A helical minibinder against a Streptomyces peptidase inhibitor family I36 protein

The starting design was a 77-residue minibinder that laid its first and third helices against the loops and strands of a Streptomyces protein of peptidase inhibitor family I36. All structures and binding outcomes here were computed, and none was measured.

Target sequence: MKDKMIISKRAVQTAVAVACAVFGLAGPASASTAGANACTSGNSCASISGLTGHAAANNNGADCAYKNLCLYTGTNYTGTRYDLYSCKTYYLLKWYGNGSYVNNETANAVANYYDENGGYLHSDVPGMKSGQMDYSPVWSVRNC

Starting binder sequence: MSFDEQLEEFDDYVIKMFFKFEDGTATEEEKKEFVERYQKFMKKLKKEVKKDGEYEAIYERKTRDFKVLLRVMEENQ

Predicted starting complex, target first:
Amino acid sequence: MKDKMIISKRAVQTAVAVACAVFGLAGPASASTAGANACTSGNSCASISGLTGHAAANNNGADCAYKNLCLYTGTNYTGTRYDLYSCKTYYLLKWYGNGSYVNNETANAVANYYDENGGYLHSDVPGMKSGQMDYSPVWSVRNC
Amino acid sequence: MSFDEQLEEFDDYVIKMFFKFEDGTATEEEKKEFVERYQKFMKKLKKEVKKDGEYEAIYERKTRDFKVLLRVMEENQ
């Protein structure tokens, strides 16, 4: 009696799992929602003006080419990578959460990060990187 | 169209105009339209905040976004 009940419970669980596999067609479709691009949190809609983003290679920031400051929308050098090559002030739009950076700039460069009022927040120099950077207070970055 | 879908379309428009302000390709008429459209959207969003307080954070973020874009627009006149 005990073994029959155990087998029946496992068979029911297997049948439920098989039914979920048969309905696996709903998996990708059920993941799509109307609110996904509402830009409500994090860095999903983040942009840096004048720059086209690139899919991060997910290789711990090794995809940040020499002479660039690289800002990543994801932590640990993931998400979208923006390559800040030219010496200027870049404005950040819709950076609401944590991301990361790699400073692979030339010697003597300094990247400075500023808030809404031009107040200093953070600096990094060639050879520095961080897998976690809070971009929520950052309005602009000057990479030189 | 749902309000969340309107948010999505509005964000796409804002990002497009951000690029145009930075590369100097926005016309004076596009700049004027941008300001007017943004202000109208913020009024609509404020009404939605009264209905559902979860939109409060979105309102604050869109307020910040507007200030960023106005600064970029002025710097690239």

From the binder's first helix, Asp11 paired with target Lys94, while Phe18, Phe19 and Glu22 met the target loop running from Ser47 to Leu51. The third helix crossed the target's Tyr91, Leu93, Lys94, Tyr96 and Trp139. Each trial swapped residues in the reference, the best design up to that point, which was initially the starting design.

In silico, the D11E/F18S/F19L variant's affinity fell far below that of the reference. Binder Asp11 had lain against target Cys39 and Lys94, Phe18 against Ser47, Ile48, Ser49 and Leu93, and Phe19 against Leu51. The variant could not be placed reliably. Removing two aromatic rings probably cost nonpolar contact, but no single swap could be blamed.

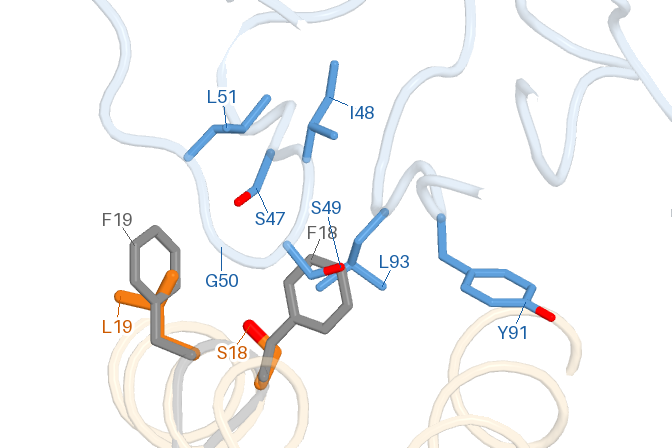
F18S and F19L overlaid on the reference pose near target Ser47 to Leu51 and Leu93, with old side chains gray, new ones orange and target residues blue. Dashes in these pictures mark polar contacts in a single prediction; the text goes by what most predictions agree on, which may be fewer bonds.

F19E amounted to a large downgrade in predicted binding. The binder's phenylalanine had rested on target Leu51, and with glutamate there the pose became uncertain. A charge was plausibly a poor neighbor for that hydrocarbon side chain.

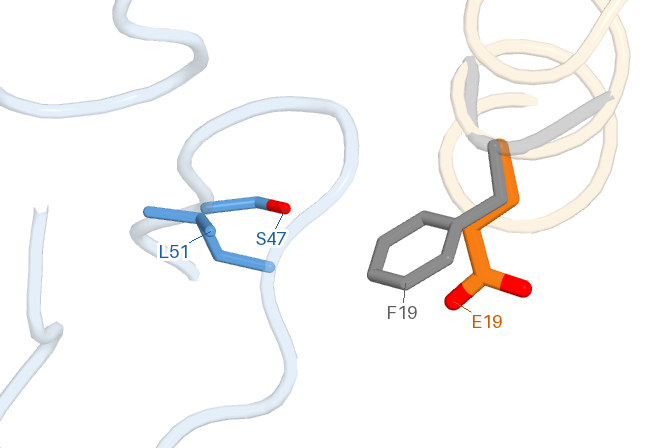
F19E overlaid on the reference pose beside target Ser47 and Leu51.

Under E22T, modelled binding was essentially unaffected, and the reference stood. Binder Glu22 had touched target Ser49 and Gly50, whereas the shorter threonine met only Ser49. Elsewhere, binder Asp11 and Arg71 lost close packing with target Lys94 and Trp139, respectively. The charge at position 22 appeared dispensable.

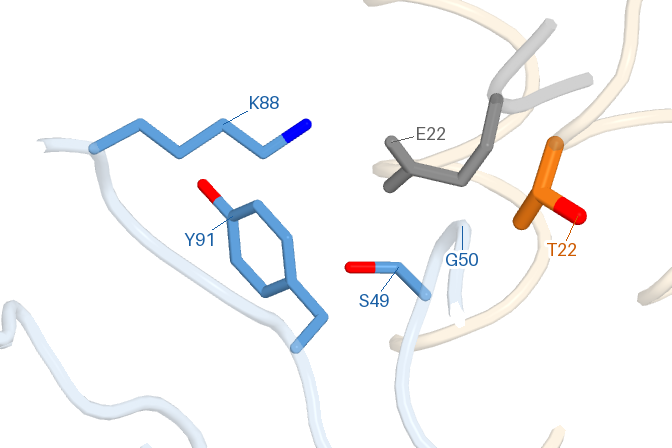
E22T beside target Ser49, Gly50, Lys88 and Tyr91.

Following F18R, the target was predicted to be bound far less well. The binder's ring had spanned the target's Ser47 to Ser49 stretch and Leu93, and the arginine variant had no dependable pose. A flexible, charged side chain probably suited this partly nonpolar site poorly.

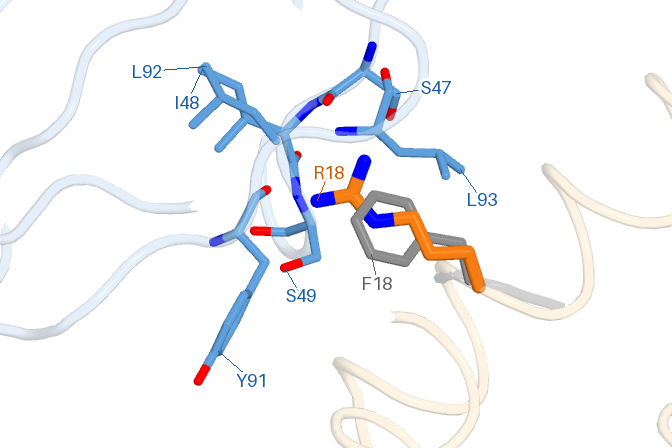
F18R overlaid on the reference pose among target Ser47, Ile48, Ser49 and Leu93.

R61K was expected to leave affinity about intact, and it was not adopted. In the third helix, Arg61 had hydrogen-bonded to the backbone of target Thr40 and leaned on Tyr96. Lysine touched both residues without the bond, which therefore seemed inessential. Binder Phe19 gained contact with target Gly50, while binder Asp11 and Ile15 lost some packing around target Cys39 and Lys94.

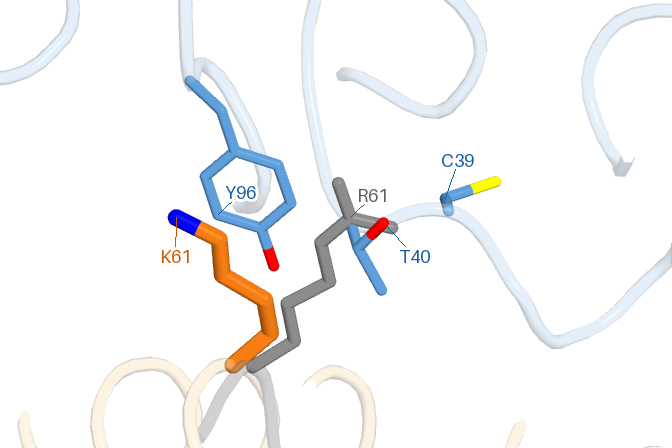
R61K near target Cys39, Thr40 and Tyr96, with the old binder overlaid on the new pose.

D65Q rendered the binder far less potent in the predictions. Its Asp65 had nestled against target Leu93 and Lys94, forming a salt bridge with the lysine and a hydrogen bond with Tyr96. Glutamine is longer and neutral, so it could not supply the charge pair, a likely reason that no convincing complex emerged.

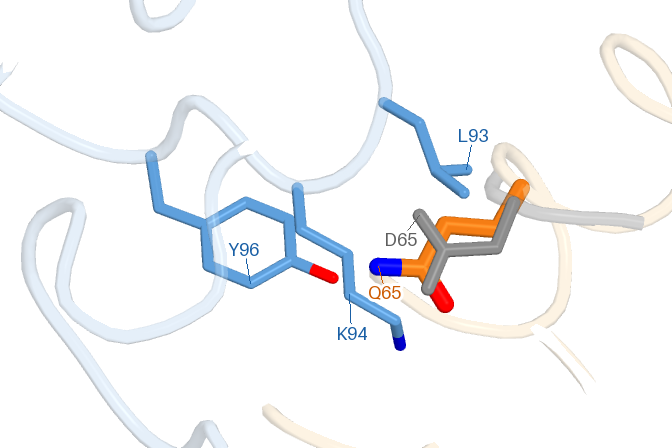
D65Q overlaid on the reference pose beside target Leu93, Lys94 and Tyr96.

The computed affinity of the E22Q variant declined steeply. Glutamine nearly matches the glutamate that had met target Ser49 and Gly50, yet the binder's placement became unreliable. Since neutral threonine had been tolerated, charge loss was not a sufficient explanation, and the contacts offered no other.

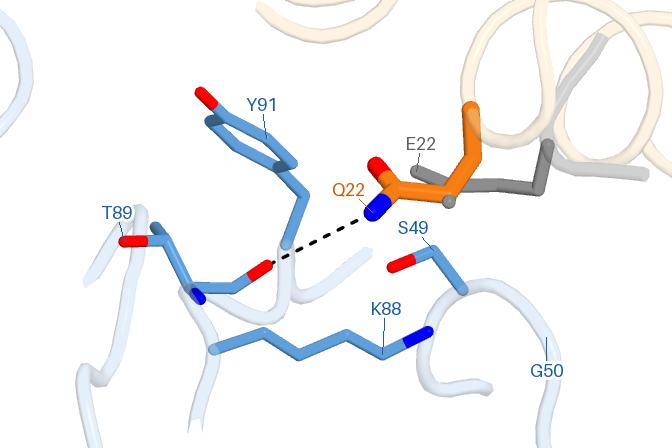
E22Q beside target Ser49, Gly50, Lys88 and Tyr91.

D11Y counted as a severe downgrade to modelled binding. Binder Asp11 had touched target Cys39 and formed a salt bridge with Lys94. Tyrosine removed the charge and added a bulky ring, either of which might explain why the variant found no trustworthy pose.

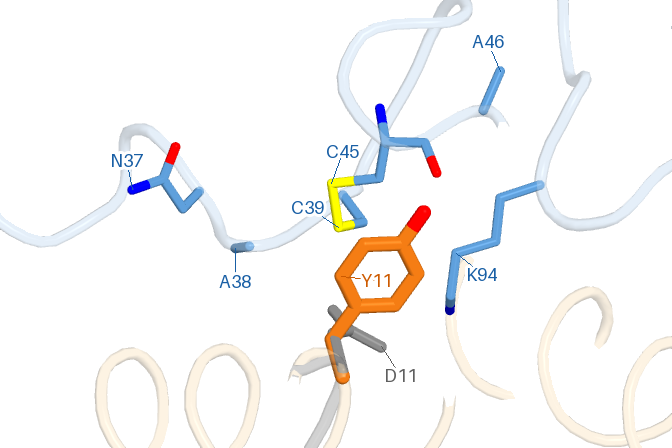
D11Y overlaid on the reference pose near target Asn37, Cys39 and Lys94.

With K67F, predicted binding was much worse. In the third helix, Lys67 had lain along target Trp139 and paired with Glu116. Phenylalanine might in principle stack on a tryptophan, but the resulting complex was uncertain. The site apparently preferred a flexible chain ending in a positive charge.

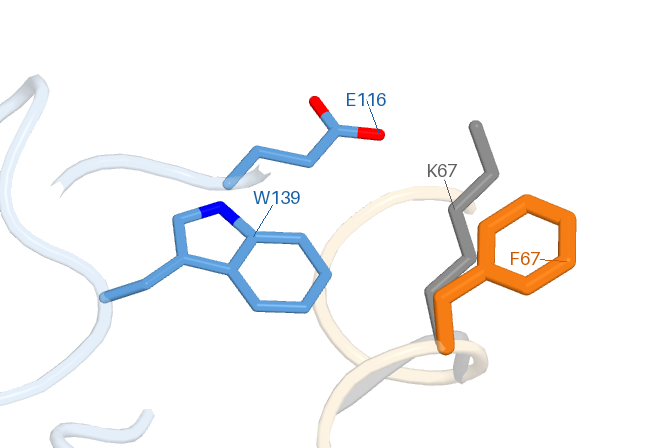
K67F overlaid on the reference pose beside target Glu116 and Trp139.

After F18L, the target was expected to be held far more weakly than by the reference. Leucine kept the binder's position 18 hydrophobic, yet gave no reliable pose. Bridging from target Ser47, Ile48 and Ser49 to Leu93 seemed to require the breadth and flatness of the ring as well.

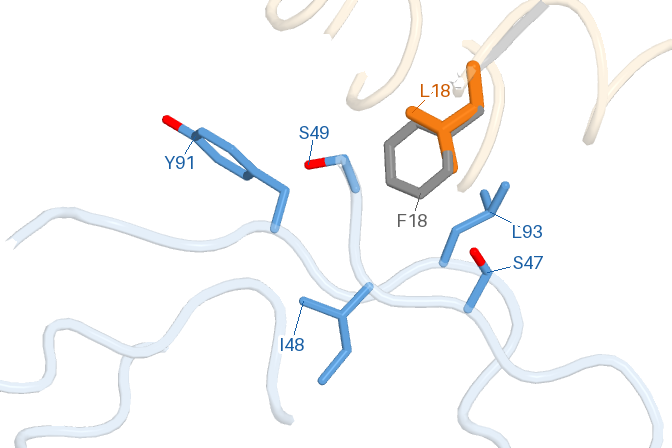
F18L overlaid on the reference pose among target Ser47, Ile48, Ser49 and Leu93.

F18E was predicted to lower affinity sharply. It put a carboxylate where the binder's ring had met target Ile48 and Leu93, and the pose was again in doubt. Shielding a charge from water in such surroundings is costly, and the ring's shape was lost too.

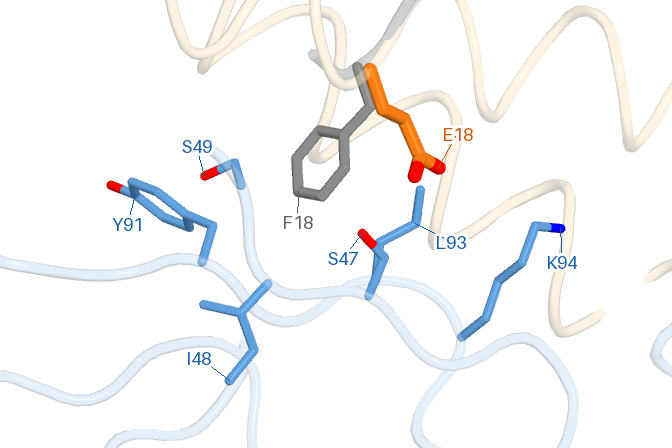
F18E overlaid on the reference pose near target Ile48, Leu93 and Lys94.

F18Y made the binder much less potent by computation. Tyrosine preserved the ring and added only a hydroxyl, but even this variant could not be placed with confidence. The site between the target's Ser47 to Ser49 stretch and Leu93 may have lacked room or a partner for that group.

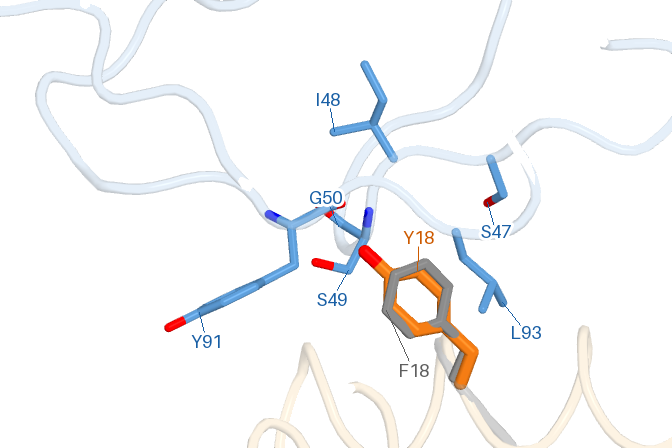
F18Y overlaid on the reference pose near target Ser47 to Gly50, Tyr91 and Leu93.

In silico, the affinity of E8Y/D11P/E75K dropped far below the reference. Binder Glu8 had only grazed target Ala34 and Asn37, but Asp11 had paired with Lys94 and Glu75 had hydrogen-bonded to Tyr91. No dependable pose remained. Proline could have disturbed the first helix as well as removing a salt bridge, though the swaps' effects were not separable.

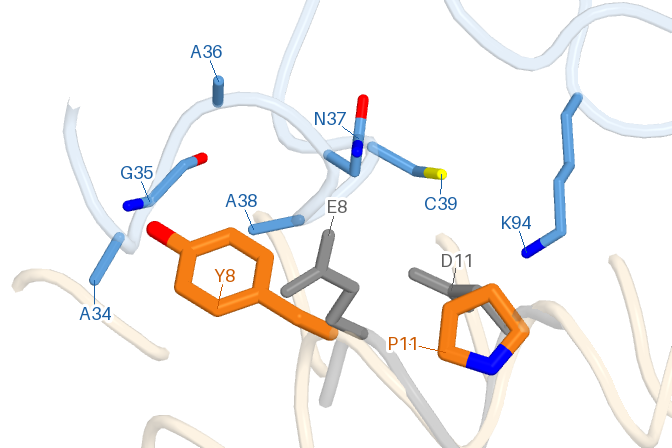
D11P and E8Y overlaid on the reference pose near target Ala34 to Cys39 and Lys94.

E22S was an upgrade to predicted binding, and it became the reference. Like glutamate, the binder's serine touched target Ser49, but it also hydrogen-bonded to the backbone of Gly50. The pose shifted, and binder Arg71 lost its packing against target Trp139. A small hydroxyl side chain perhaps let the helix approach the loop favorably, making a bond that the branched threonine had not.

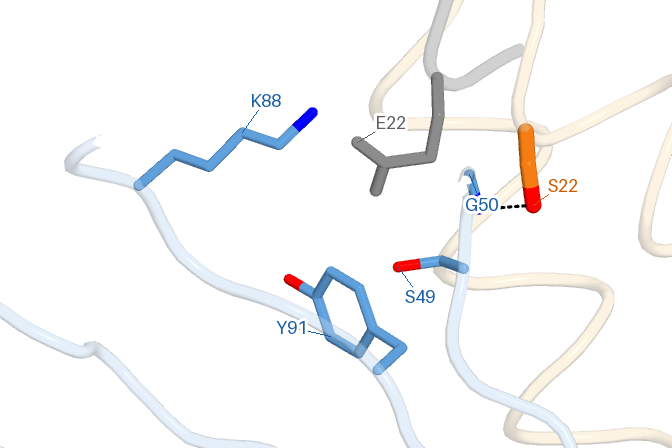
E22S beside target Ser49, Gly50, Lys88 and Tyr91.

Under D65S, modelled binding was far worse than for the new reference. Serine lacked the charge and reach with which binder Asp65 had engaged target Lys94 and Tyr96, and the complex became uncertain. With both a longer and a shorter neutral residue faring badly, the carboxylate itself seemed important.

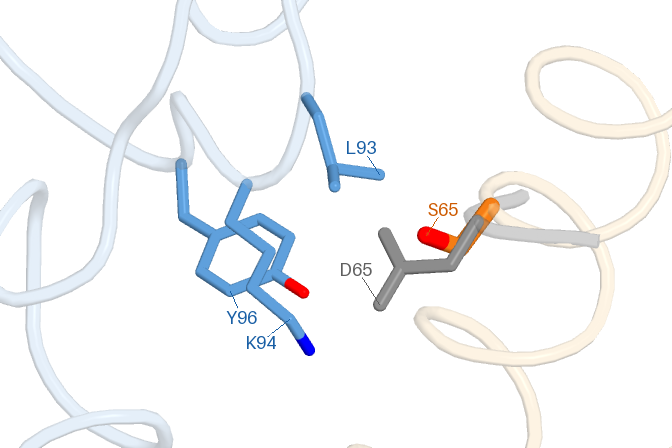
D65S overlaid on the reference pose beside target Leu93, Lys94 and Tyr96.

Following E8H/D11E/E75I, the target was predicted to be bound less well. The pose shifted, and binder His8 brushed target Gly35 where Glu8 had brushed Asn37. Glu11 kept the salt bridge to target Lys94 but lost contact with Cys39, while Ile75 touched Tyr91 without the former hydrogen bond. Either loss could have contributed, but neither was isolated.

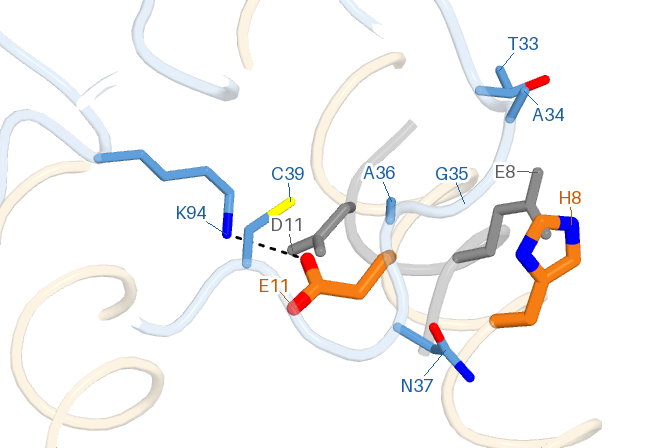
D11E and E8H near target Gly35, Asn37, Cys39 and Lys94.

K62L was expected to raise affinity, and it joined E22S in the reference. Binder Lys62 had sat close to target Lys94, setting like charges together. Leucine made only glancing contact there, so the gain probably came from relieving repulsion. Binder Arg61 also settled against target Thr40, and Arg71 engaged Trp139 and the backbone of Glu116.

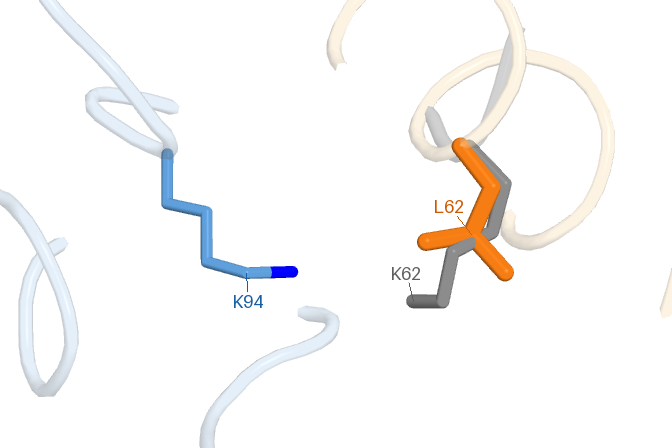
K62L beside target Lys94, with the old binder overlaid on the new pose.

V14I/F19V/A57V rendered the binder more potent in the predictions, and all three swaps were kept. Binder Val14 had scarcely reached target Leu93 and Lys94, whereas the larger isoleucine rested against both. Phe19 by then only skimmed target Leu51, and Val19 made no persistent contact, nor did either residue at position 57. The added packing at position 14 was a plausible source of the gain, but it was not tested alone.

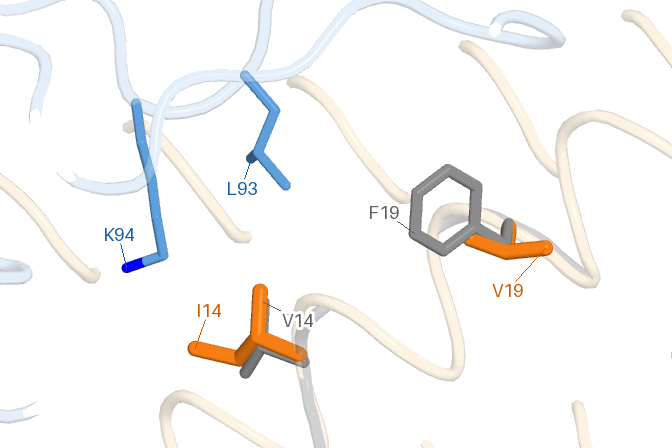
V14I and F19V shown with target Leu93 and Lys94, with the old binder overlaid on the new pose.

The best design overall thus carried V14I/F19V/E22S/A57V/K62L. Its predicted binding was far better than that of the starting design, and its interface was modelled with confidence.

Final binder sequence: MSFDEQLEEFDDYIIKMFVKFSDGTATEEEKKEFVERYQKFMKKLKKEVKKDGEYEVIYERLTRDFKVLLRVMEENQ

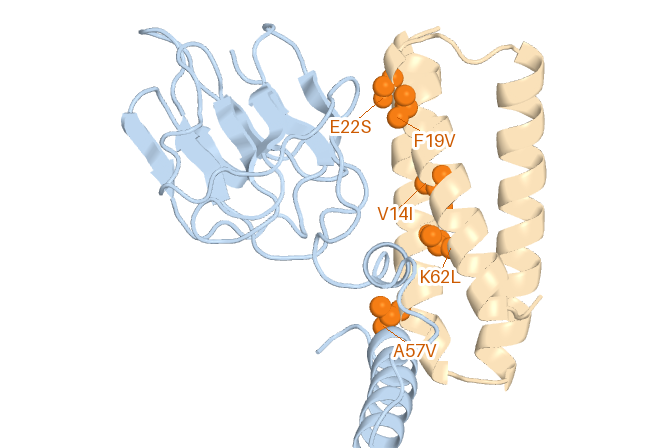
The whole final complex, with the target pale blue, the binder pale orange and side chains that differ from the start as orange spheres.

The predictions favored a binder that surrounded target Leu93 with nonpolar side chains and met Lys94 with acidic ones. Binder Phe18 anchored the former group, accompanied by Ile14, Val68 and Leu69, and no replacement tried for it was tolerated, even leucine or tyrosine. Asp11 and Asp65 supplied the negative charges, while position 62 did better with leucine than with a competing positive charge. Beside target Ser49 and Gly50, a small serine able to bond to the backbone was preferred at position 22.

Along the third helix, the models favored Lys67 for its pairing with target Glu116. Binder Arg64 and Arg71 lay against target Trp139 and bonded to nearby backbone, and Val72 and Glu75 met Tyr91, although none of these was varied alone. Position 61 accepted either arginine or lysine, and position 19 could do without its ring in the final combination. The changes to avoid, by these predictions, were replacing Phe18, neutralizing Asp65, placing an aromatic ring at 11 or 67, and introducing glutamate at 19 or glutamine at 22.